The binder covers a patch on a DUF3291 domain-containing protein from Halobacteria. The patch is formed mainly by helical segments and neighbouring strands, and it mixes exposed hydrophobic side chains with several arginines.

Target sequence: MDFAWKSFVEPDPQSELQGVVGYLHPLRYRTVPRVLWRTREIEAQLAESSGLIGYALRAKLPQKQFWAVAAWESDESLQTFVESNPHAEVRTALKREMEESWFQRFEVSGEEVPLDIDEALERV

Starting sequence of the 65-residue minibinder: DEEKYTKEELEAFYEFIKNYFPDASEDDLRKKFLAFLNILIDDGSYEDFEELEKELIKRYKKYNK

Backbone model:
């Protein structure tokens, strides 16, 4: 299931932005309700974060697979978000419950927004 | 130990199930939600919701009305 791009800022088409794409794959179905709840916490944090352009999510419940893509004004704004709570605490808490998890950064221009998860996955 | 879910975890899971079945009645959503709660298993993976739902029905056949 794809969740539509949530836009916070209309970027200048020529601006240089920092993209990030991530993937989570829990070991067990038991973790899924926690992943979903923590995602709601992180979405609340995103809504309060300086420098966020927008984000999109994808979830495949039967396969226990979750993706996220986001665009940020700068690497510094993205790093501030990553190091802030609840994101920092959630990352630590969930790490041991994942079979696979990763996030990768890439450069994008403002005209490439909204970002697409499949296109982002090809760039990393 | 058996894992217990907080109210917040259950609400997030319910809202997620609701998004997968946007045309379902409230009664049908409650039945699906309860079935999913009962099949939170460690080892499962499924190709799609149809396969997952069949497994849920199979496991809860004695509890479904």
């Amino acid at each position: 299931m794809d969740f539509a791009w949530k836009s916070f800022v209309e970027p200048d088409p020529q601006s240089e932005l920092q993209g990030v794409v991530g993937y989570l794959h829990p070991l067990r179905y038991r973790t899924v309700p926690r992943v979903l709840w923590r995602t709601r916490e992180i979405e609340a944090q995103l809504a309060e974060s300086s420098g966020l352009i927008g984000y999109a999510l994808r979830a495949k419940l039967p396969q226990k697979q979750f993706w996220a893509v986001a665009a940020w004004e700068s690497d510094e704004s993205l790093q501030t978000f990553v190091e802030s709570n609840p994101h920092a605490e959630v990352r630590t808490a969930l790490k041991r419950e994942m079979e696979e998890s990763w996030f990768q950064r890439f450069e994008v221009s403002g005209e490439e927004v909204p970002l697409d998860i499949d296109e982002a996955l090809e760039r990393v | 130990d058996e894992e217990k879910y907080t109210k917040e975890e259950l609400e997030a899971f319910y809202e997620f199930i609701k998004n997968y079945f946007p045309d379902a009645s409230e009664d049908d959503l409650r039945k699906k939600f309860l079935a999913f709660l009962n099949i939170l298993i460690d080892d499962g993976s499924y190709e799609d919701f149809e396969e997952l739902e069949k497994e849920l029905i199979k496991r809860y056949k004695k509890y479904n009305k």

On the target, one helical stretch presents Tyr29, Arg30, Val32, Pro33, Arg34, Leu36, Trp37 and Arg40, with Arg28 in the loop before it. Alongside lie the strand residues Met1, Phe3 and Ala59, and a helical turn carrying Leu61, Pro62 and Gln63. The binder lays its first helix across this surface, while its second and third helices and the loop between them approach Tyr29 and Pro62.

All structures here are predicted, and every outcome is computed from them rather than measured. Each design is made from the running best, initially the starting sequence, and compared with it.

## Design 1: F49A

Phe49, in the binder's third helix, rests against the target's Pro62. With alanine in its place, predicted binding is improved, and the design becomes the running best. Ala49 only grazes Pro62, so the thinner contact does not itself explain the gain. The large ring may have hindered this helix from settling against the target.

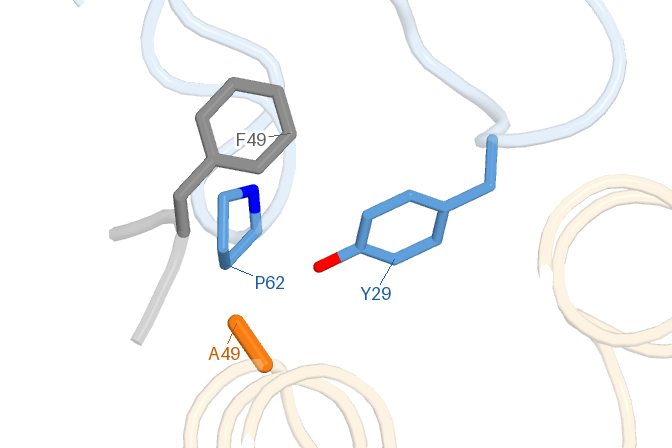
F49A near the target's Tyr29 and Pro62, with the old binder laid onto the new pose; in the close-ups, old side chains are gray, new ones orange and target residues blue. In every panel, a dashed line is a polar contact in that particular model; only those that persist from model to model count as bonds in the text.

## Design 2: L40R

Leu40, in the binder's second helix, lies against the target's Tyr29 and Pro33. Arginine here ranks far worse, and leucine stays. No reliable binding pose emerges, so new contacts cannot be described. A long, charged side chain is probably a poor match for these largely nonpolar rings, especially with target arginines close by.

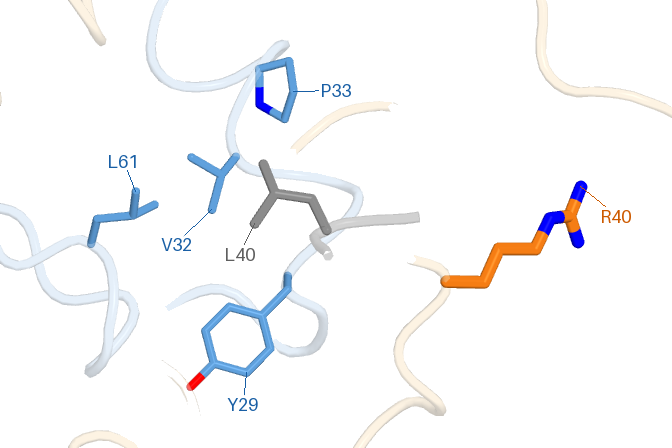
L40R laid onto the earlier design's pose, among the target's Tyr29, Val32, Pro33 and Leu61.

## Design 3: L52N

In the running best, Leu52 of the binder's third helix has no consistent contact with the target. Computed binding goes down when it becomes asparagine, and the replacement is dropped. Asn52 has no regular target partner either, so the contacts leave the loss unexplained. A hydrophobic residue may help hold this part of the binder in shape, and asparagine is also less favorable in a helix.

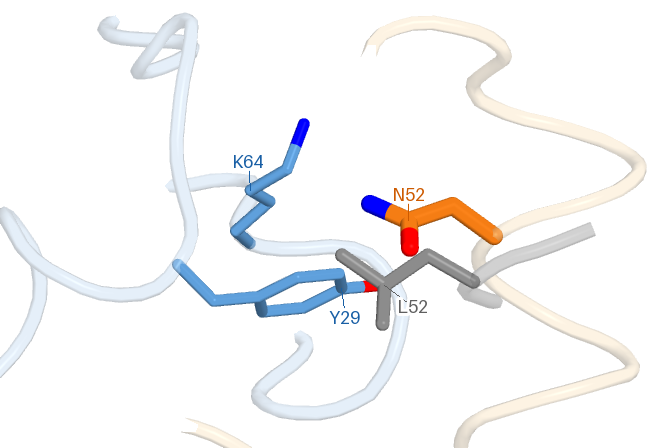
L52N with the target's Tyr29 and Lys64, the old binder laid onto the new pose.

## Design 4: E9A + D43G

Glu9, in the binder's first helix, packs against the target's Pro33, Arg34 and Trp37 and forms a salt bridge with Arg34. The binder's loop residue Asp43 lies against the target's Arg28, pairs with its charge, and hydrogen-bonds to the backbone of Tyr29 and Arg30.

Together, the replacements are predicted to destabilize the complex severely, and neither is kept. The model cannot place the binder with confidence. Removing acidic groups from an arginine-rich interface is a likely cause, and glycine may loosen the loop, but this design cannot divide the loss between the positions.

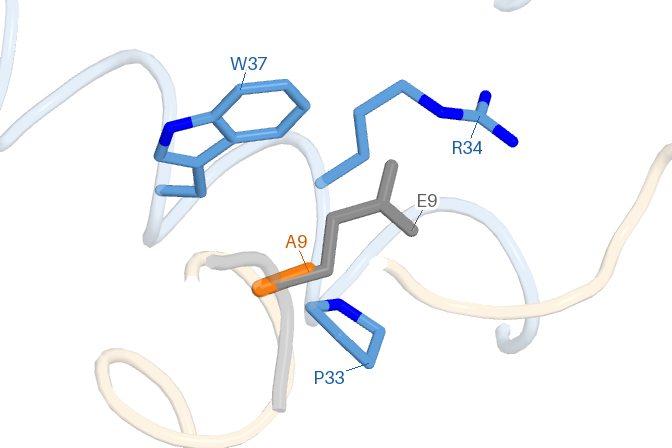
The E9A replacement beside the target's Pro33, Arg34 and Trp37.

## Design 5: Y5E

Tyr5, in the loop before the binder's first helix, packs on the target's Arg30 and Pro33 and hydrogen-bonds to the Arg30 backbone. With glutamate, the modelled interaction gets much weaker, so tyrosine remains. The pose becomes too uncertain to read. Although an acid might seem suited to the nearby arginines, it presumably cannot substitute for a flat ring that covers proline while holding a hydroxyl within reach of the backbone.

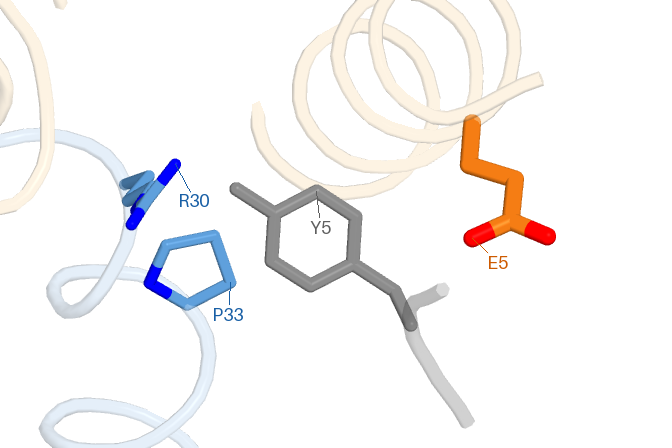
Y5E laid onto the earlier design's pose, next to the target's Arg30 and Pro33.

## Design 6: E9N

The binder's Glu9, with its salt bridge to the target's Arg34 and its packing on Pro33 and Trp37, now changes alone. Predicted binding is sharply reduced with asparagine, and the running best stands. There is no dependable pose for this variant. Asparagine is polar but shorter and neutral, which suggests that the site needs glutamate's charge, its reach, or both. A change at position 9 is thus enough to cause a large loss, leaving the role of Asp43 in Design 4 unresolved.

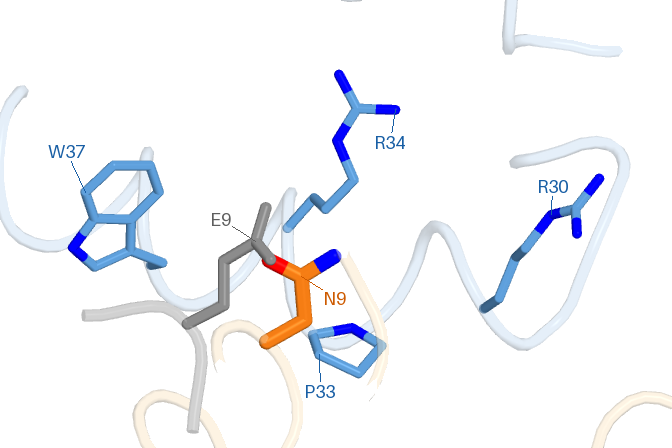
E9N with the target's Arg30, Pro33, Arg34 and Trp37.

## Design 7: N19A + L52F

Asn19, late in the binder's first helix, touches the target's Met1, while the binder's Leu52 still lacks a stable target contact. The pair of replacements ranks far better, and both enter the running best.

Ala19 keeps the contact with Met1, and Phe52 reaches the target's Tyr29 and Pro62. The binder's Ala49 now packs on Pro62 too, although its Asp43 loses the salt bridge to the target's Arg28. The larger ring plausibly fills space between tyrosine and proline that leucine leaves open, while alanine suits both a helix and a methionine neighbour. Neither replacement is tested alone, so the credit is shared.

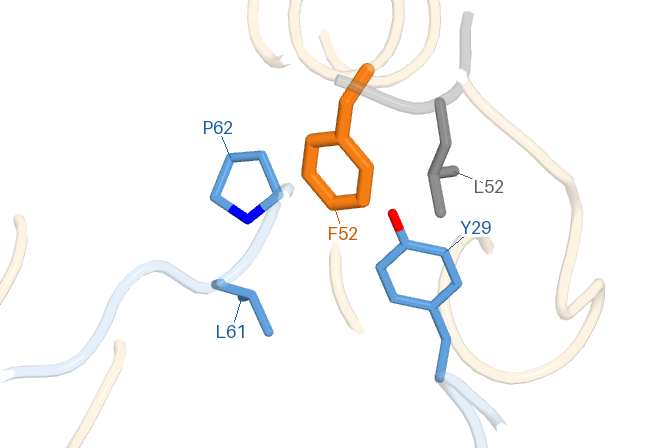
The L52F replacement near the target's Tyr29, Leu61 and Pro62.

## Design 8: L40A

The binder's Leu40 now packs against the target's Tyr29, Val32 and Pro33, and its backbone hydrogen-bonds to that of Arg30. Alanine ranks worse and is not carried forward.

Ala40 still touches Tyr29 and Pro33, but the Val32 contact and the backbone bond disappear. The binder's first helix also rearranges its contacts: Tyr20 gains the target's Ala59 and Leu61, whereas Ala12 loses the target's Leu36, and Phe16 and Ala19 lose its Met1. A methyl group seems too small to fill the site and hold the binder in the same position.

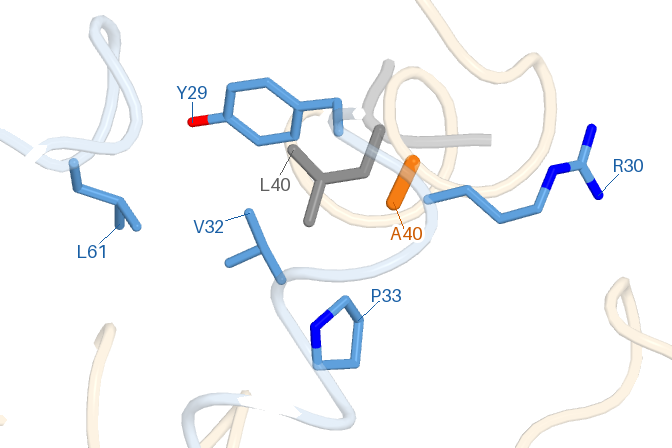
L40A among the target's Tyr29, Arg30, Val32, Pro33 and Leu61.

## Design 9: Y5R

Arginine replaces the binder's Tyr5, which lies on the target's Arg30 and Pro33 and bonds to the Arg30 backbone. Computed binding drops steeply, and tyrosine is retained. No trustworthy arrangement of the complex is found. Repulsion from the target's arginines may contribute, but since glutamate also ranks far worse, the simpler inference is that tyrosine's ring and hydrogen-bond geometry matter.

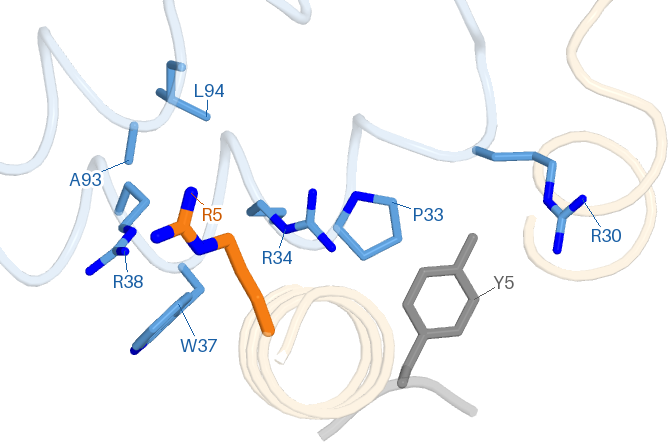
Y5R laid onto the earlier design's pose, with the target's Arg30, Pro33, Arg34, Trp37, Arg38, Ala93 and Leu94.

## Design 10: E9R

This replacement reverses the charge of the binder's Glu9, which pairs with the target's Arg34 and packs on Pro33 and Trp37. The design ranks far worse and is set aside. Its pose is again uncertain. Arginine has ample length but would face a like charge, so together with the alanine and asparagine variants it points to a need for the acidic group.

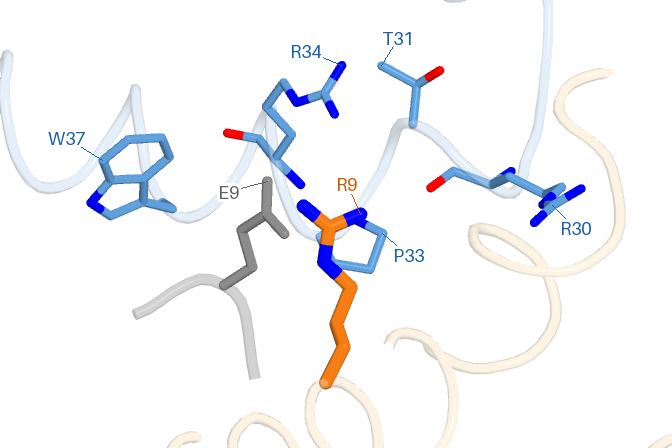
E9R laid onto the earlier design's pose, by the target's Arg30, Thr31, Pro33, Arg34 and Trp37.

## Design 11: Y20K

In the running best, Tyr20 of the binder's first helix touches only the target's Met1. Lysine is predicted to stabilize the complex, and this design takes over as the running best. Lys20 still packs on Met1, and the binder's Phe13 gains a contact with the target's Leu61. Lysine's flexible hydrocarbon stem may serve Met1 adequately while letting the helix sit closer. No new salt bridge appears to account for the gain.

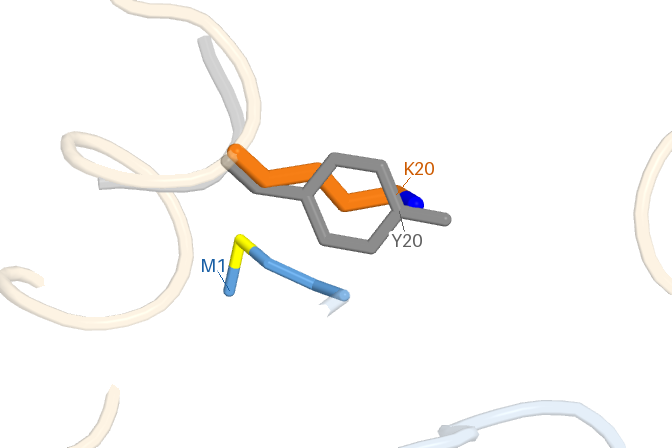
Y20K beside the target's Met1.

## Design 12: L40A

With Lys20 in place, the binder's Leu40 is again shortened to alanine. Beforehand, it contacts the target's Tyr29, Val32 and Pro33 and shares a backbone hydrogen bond with Arg30. The modelled interaction becomes much weaker, and leucine is kept.

Ala40 retains only Pro33, and the binder's Phe13 loses the target's Leu61. The binder's Asp43 gains salt bridges to the target's Arg28 and Arg30, plus a hydrogen bond to the Arg30 backbone. These exposed polar contacts apparently cannot make up for the missing hydrophobic packing.

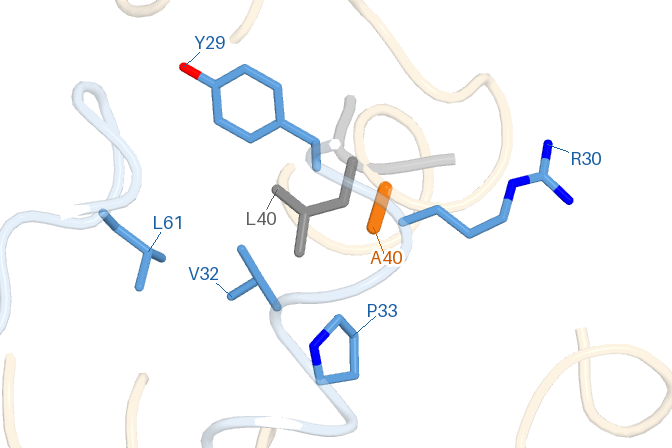
L40A with the target's Tyr29, Arg30, Val32, Pro33 and Leu61.

## Design 13: L40H

Histidine takes the place of the binder's Leu40 against the target's Tyr29, Val32 and Pro33, next to the backbone bond with Arg30. Predicted binding is greatly reduced, and the running best does not change. The model finds no convincing pose. Histidine has bulk, but its ring is flat and polar. Taken with arginine and alanine, it suggests that this site needs both sufficient size and a nonpolar surface.

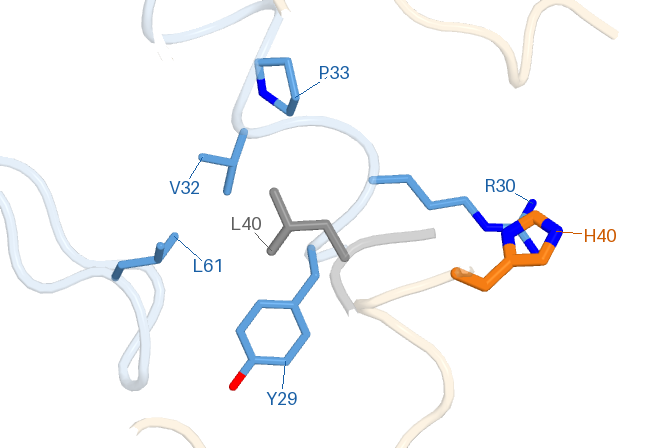
H40 of the L40H variant laid onto the earlier design's pose, among the target's Tyr29, Arg30, Val32, Pro33 and Leu61.

## Design 14: E53K

Glu53, in the binder's third helix, makes no lasting contact with the target. Predicted binding is essentially unchanged with lysine, and the replacement is not adopted. Lys53 also stays clear of the target, which probably explains why a charge reversal is tolerated here but not at position 9.

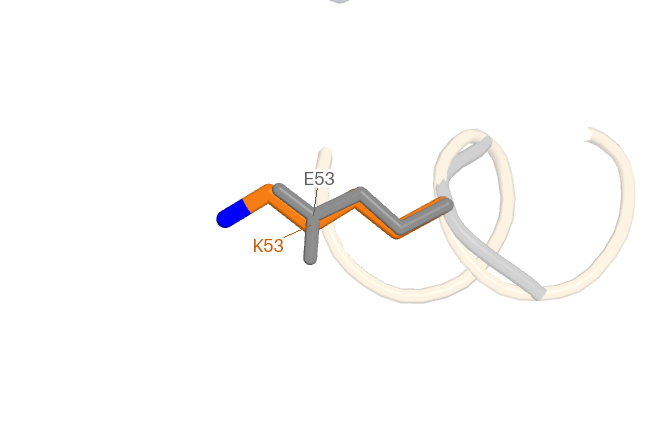
E53K, with no target residue close enough to be drawn.

## Design 15: L40A + Y46I

The binder's Leu40 rests on the target's Tyr29, Val32 and Pro33 and bonds to the Arg30 backbone, while the binder's loop residue Tyr46 also packs on Tyr29. Computed binding goes down with the pair, and both are discarded.

Ala40 merely brushes Tyr29 and Arg30, whereas Ile46 maintains the packing on Tyr29. The binder's Ala49 gains the target's Gln63, and its Phe13 loses the target's Leu61. The loss is milder than with L40A alone in Design 12, so isoleucine may partly compensate, but its effect alongside Leu40 is untested.

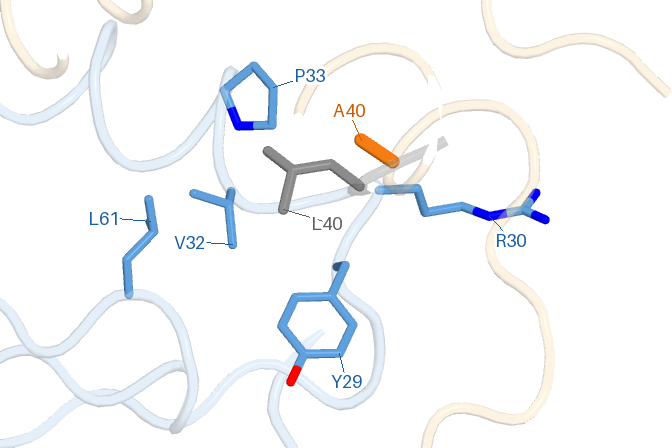
The L40A replacement near the target's Tyr29, Arg30, Val32, Pro33 and Leu61.

## Design 16: E8K + L40A

Glu8, in the binder's first helix, lies against the target's Trp37, and the binder's Leu40 has the same contacts with the target's Tyr29, Arg30, Val32 and Pro33. The combination ranks far worse and is not retained.

Lys8 still packs on Trp37, but Ala40 holds only Pro33. The binder's Asp43 gains the same polar contacts as in Design 12, while its Phe13 and Ala49 lose the target's Leu61 and Pro62, respectively. Because L40A alone gives a similarly large loss, it probably accounts for most of this one.

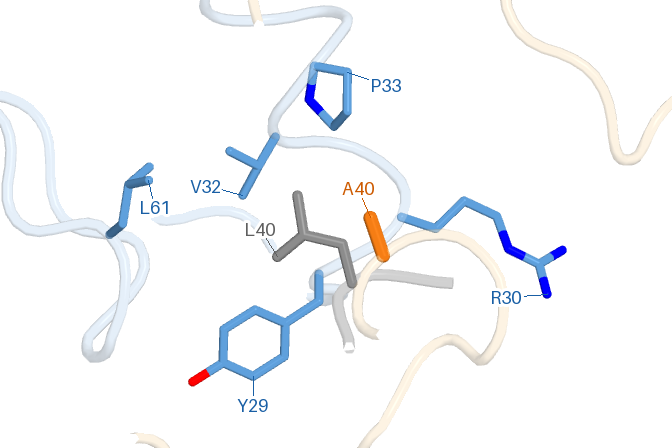
The L40A replacement beside the target's Tyr29, Arg30, Val32, Pro33 and Leu61.

## Design 17: E8R

The binder's Glu8, packed on the target's Trp37, is replaced alone with arginine. The design ranks about the same, so glutamate stays. Arg8 preserves the Trp37 contact, as lysine does. This position seems to supply a side-chain stem for the indole ring to rest against, with little regard for the charge at its tip.

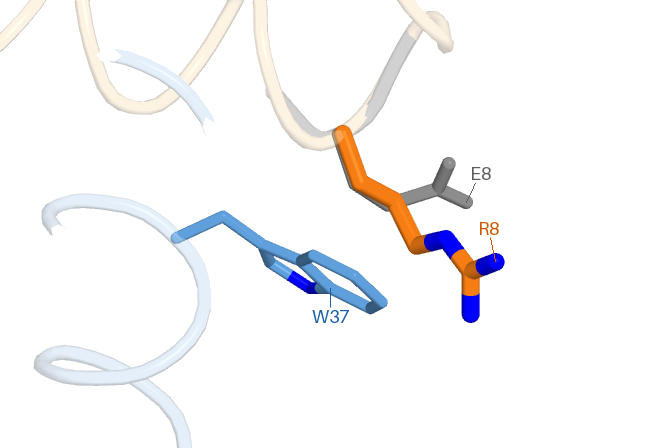
E8R against the target's Trp37.

## What the target favors

The overall best is Design 11, which carries N19A + Y20K + F49A + L52F. It ranks far better than the starting binder, and its interface is predicted with confidence.

Final sequence: DEEKYTKEELEAFYEFIKAKFPDASEDDLRKKFLAFLNILIDDGSYEDAEEFEKELIKRYKKYNK

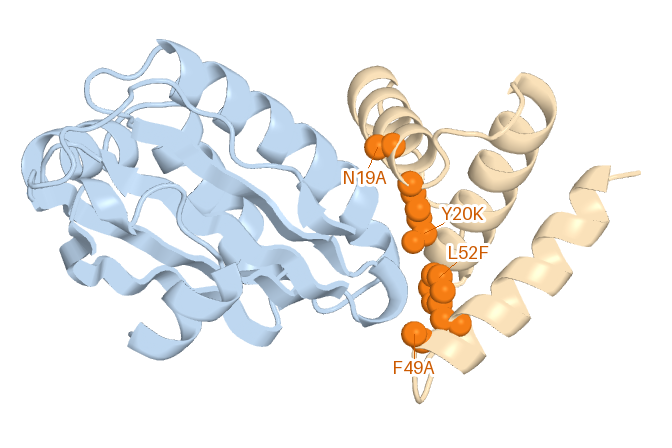
The whole final complex, with the target pale blue, the binder pale orange and the side chains that differ from the start as orange spheres.

The predictions favor a binder that surrounds the target's Pro33 with complementary side chains. Tyrosine at binder position 5 covers the proline and bonds to the Arg30 backbone. Glutamate at position 9 pairs with the target's Arg34 and packs on Trp37. Leucine at position 40 fills the nonpolar site formed by the target's Tyr29, Val32 and Pro33. The binder's Ala12, Phe13 and Phe16 extend the hydrophobic contact over the target's Leu36 and its neighbours, though none of them is varied here.

Near the target's Tyr29 and Pro62, the favored arrangement is a small residue at binder position 49 and a large hydrophobic one at 52. Near the target's Met1, it is alanine at 19 and lysine at 20, with the caution that the gains at 19 and 52 are seen only together. Binder positions 8 and 53 tolerate reversed charge.

The replacements to avoid, according to the predictions, are a charged residue in place of Tyr5, removal of the acid at position 9, a small or polar side chain at 40, and asparagine at 52. Extra salt bridges at the rim do not appear to repay the loss of hydrophobic packing at the centre.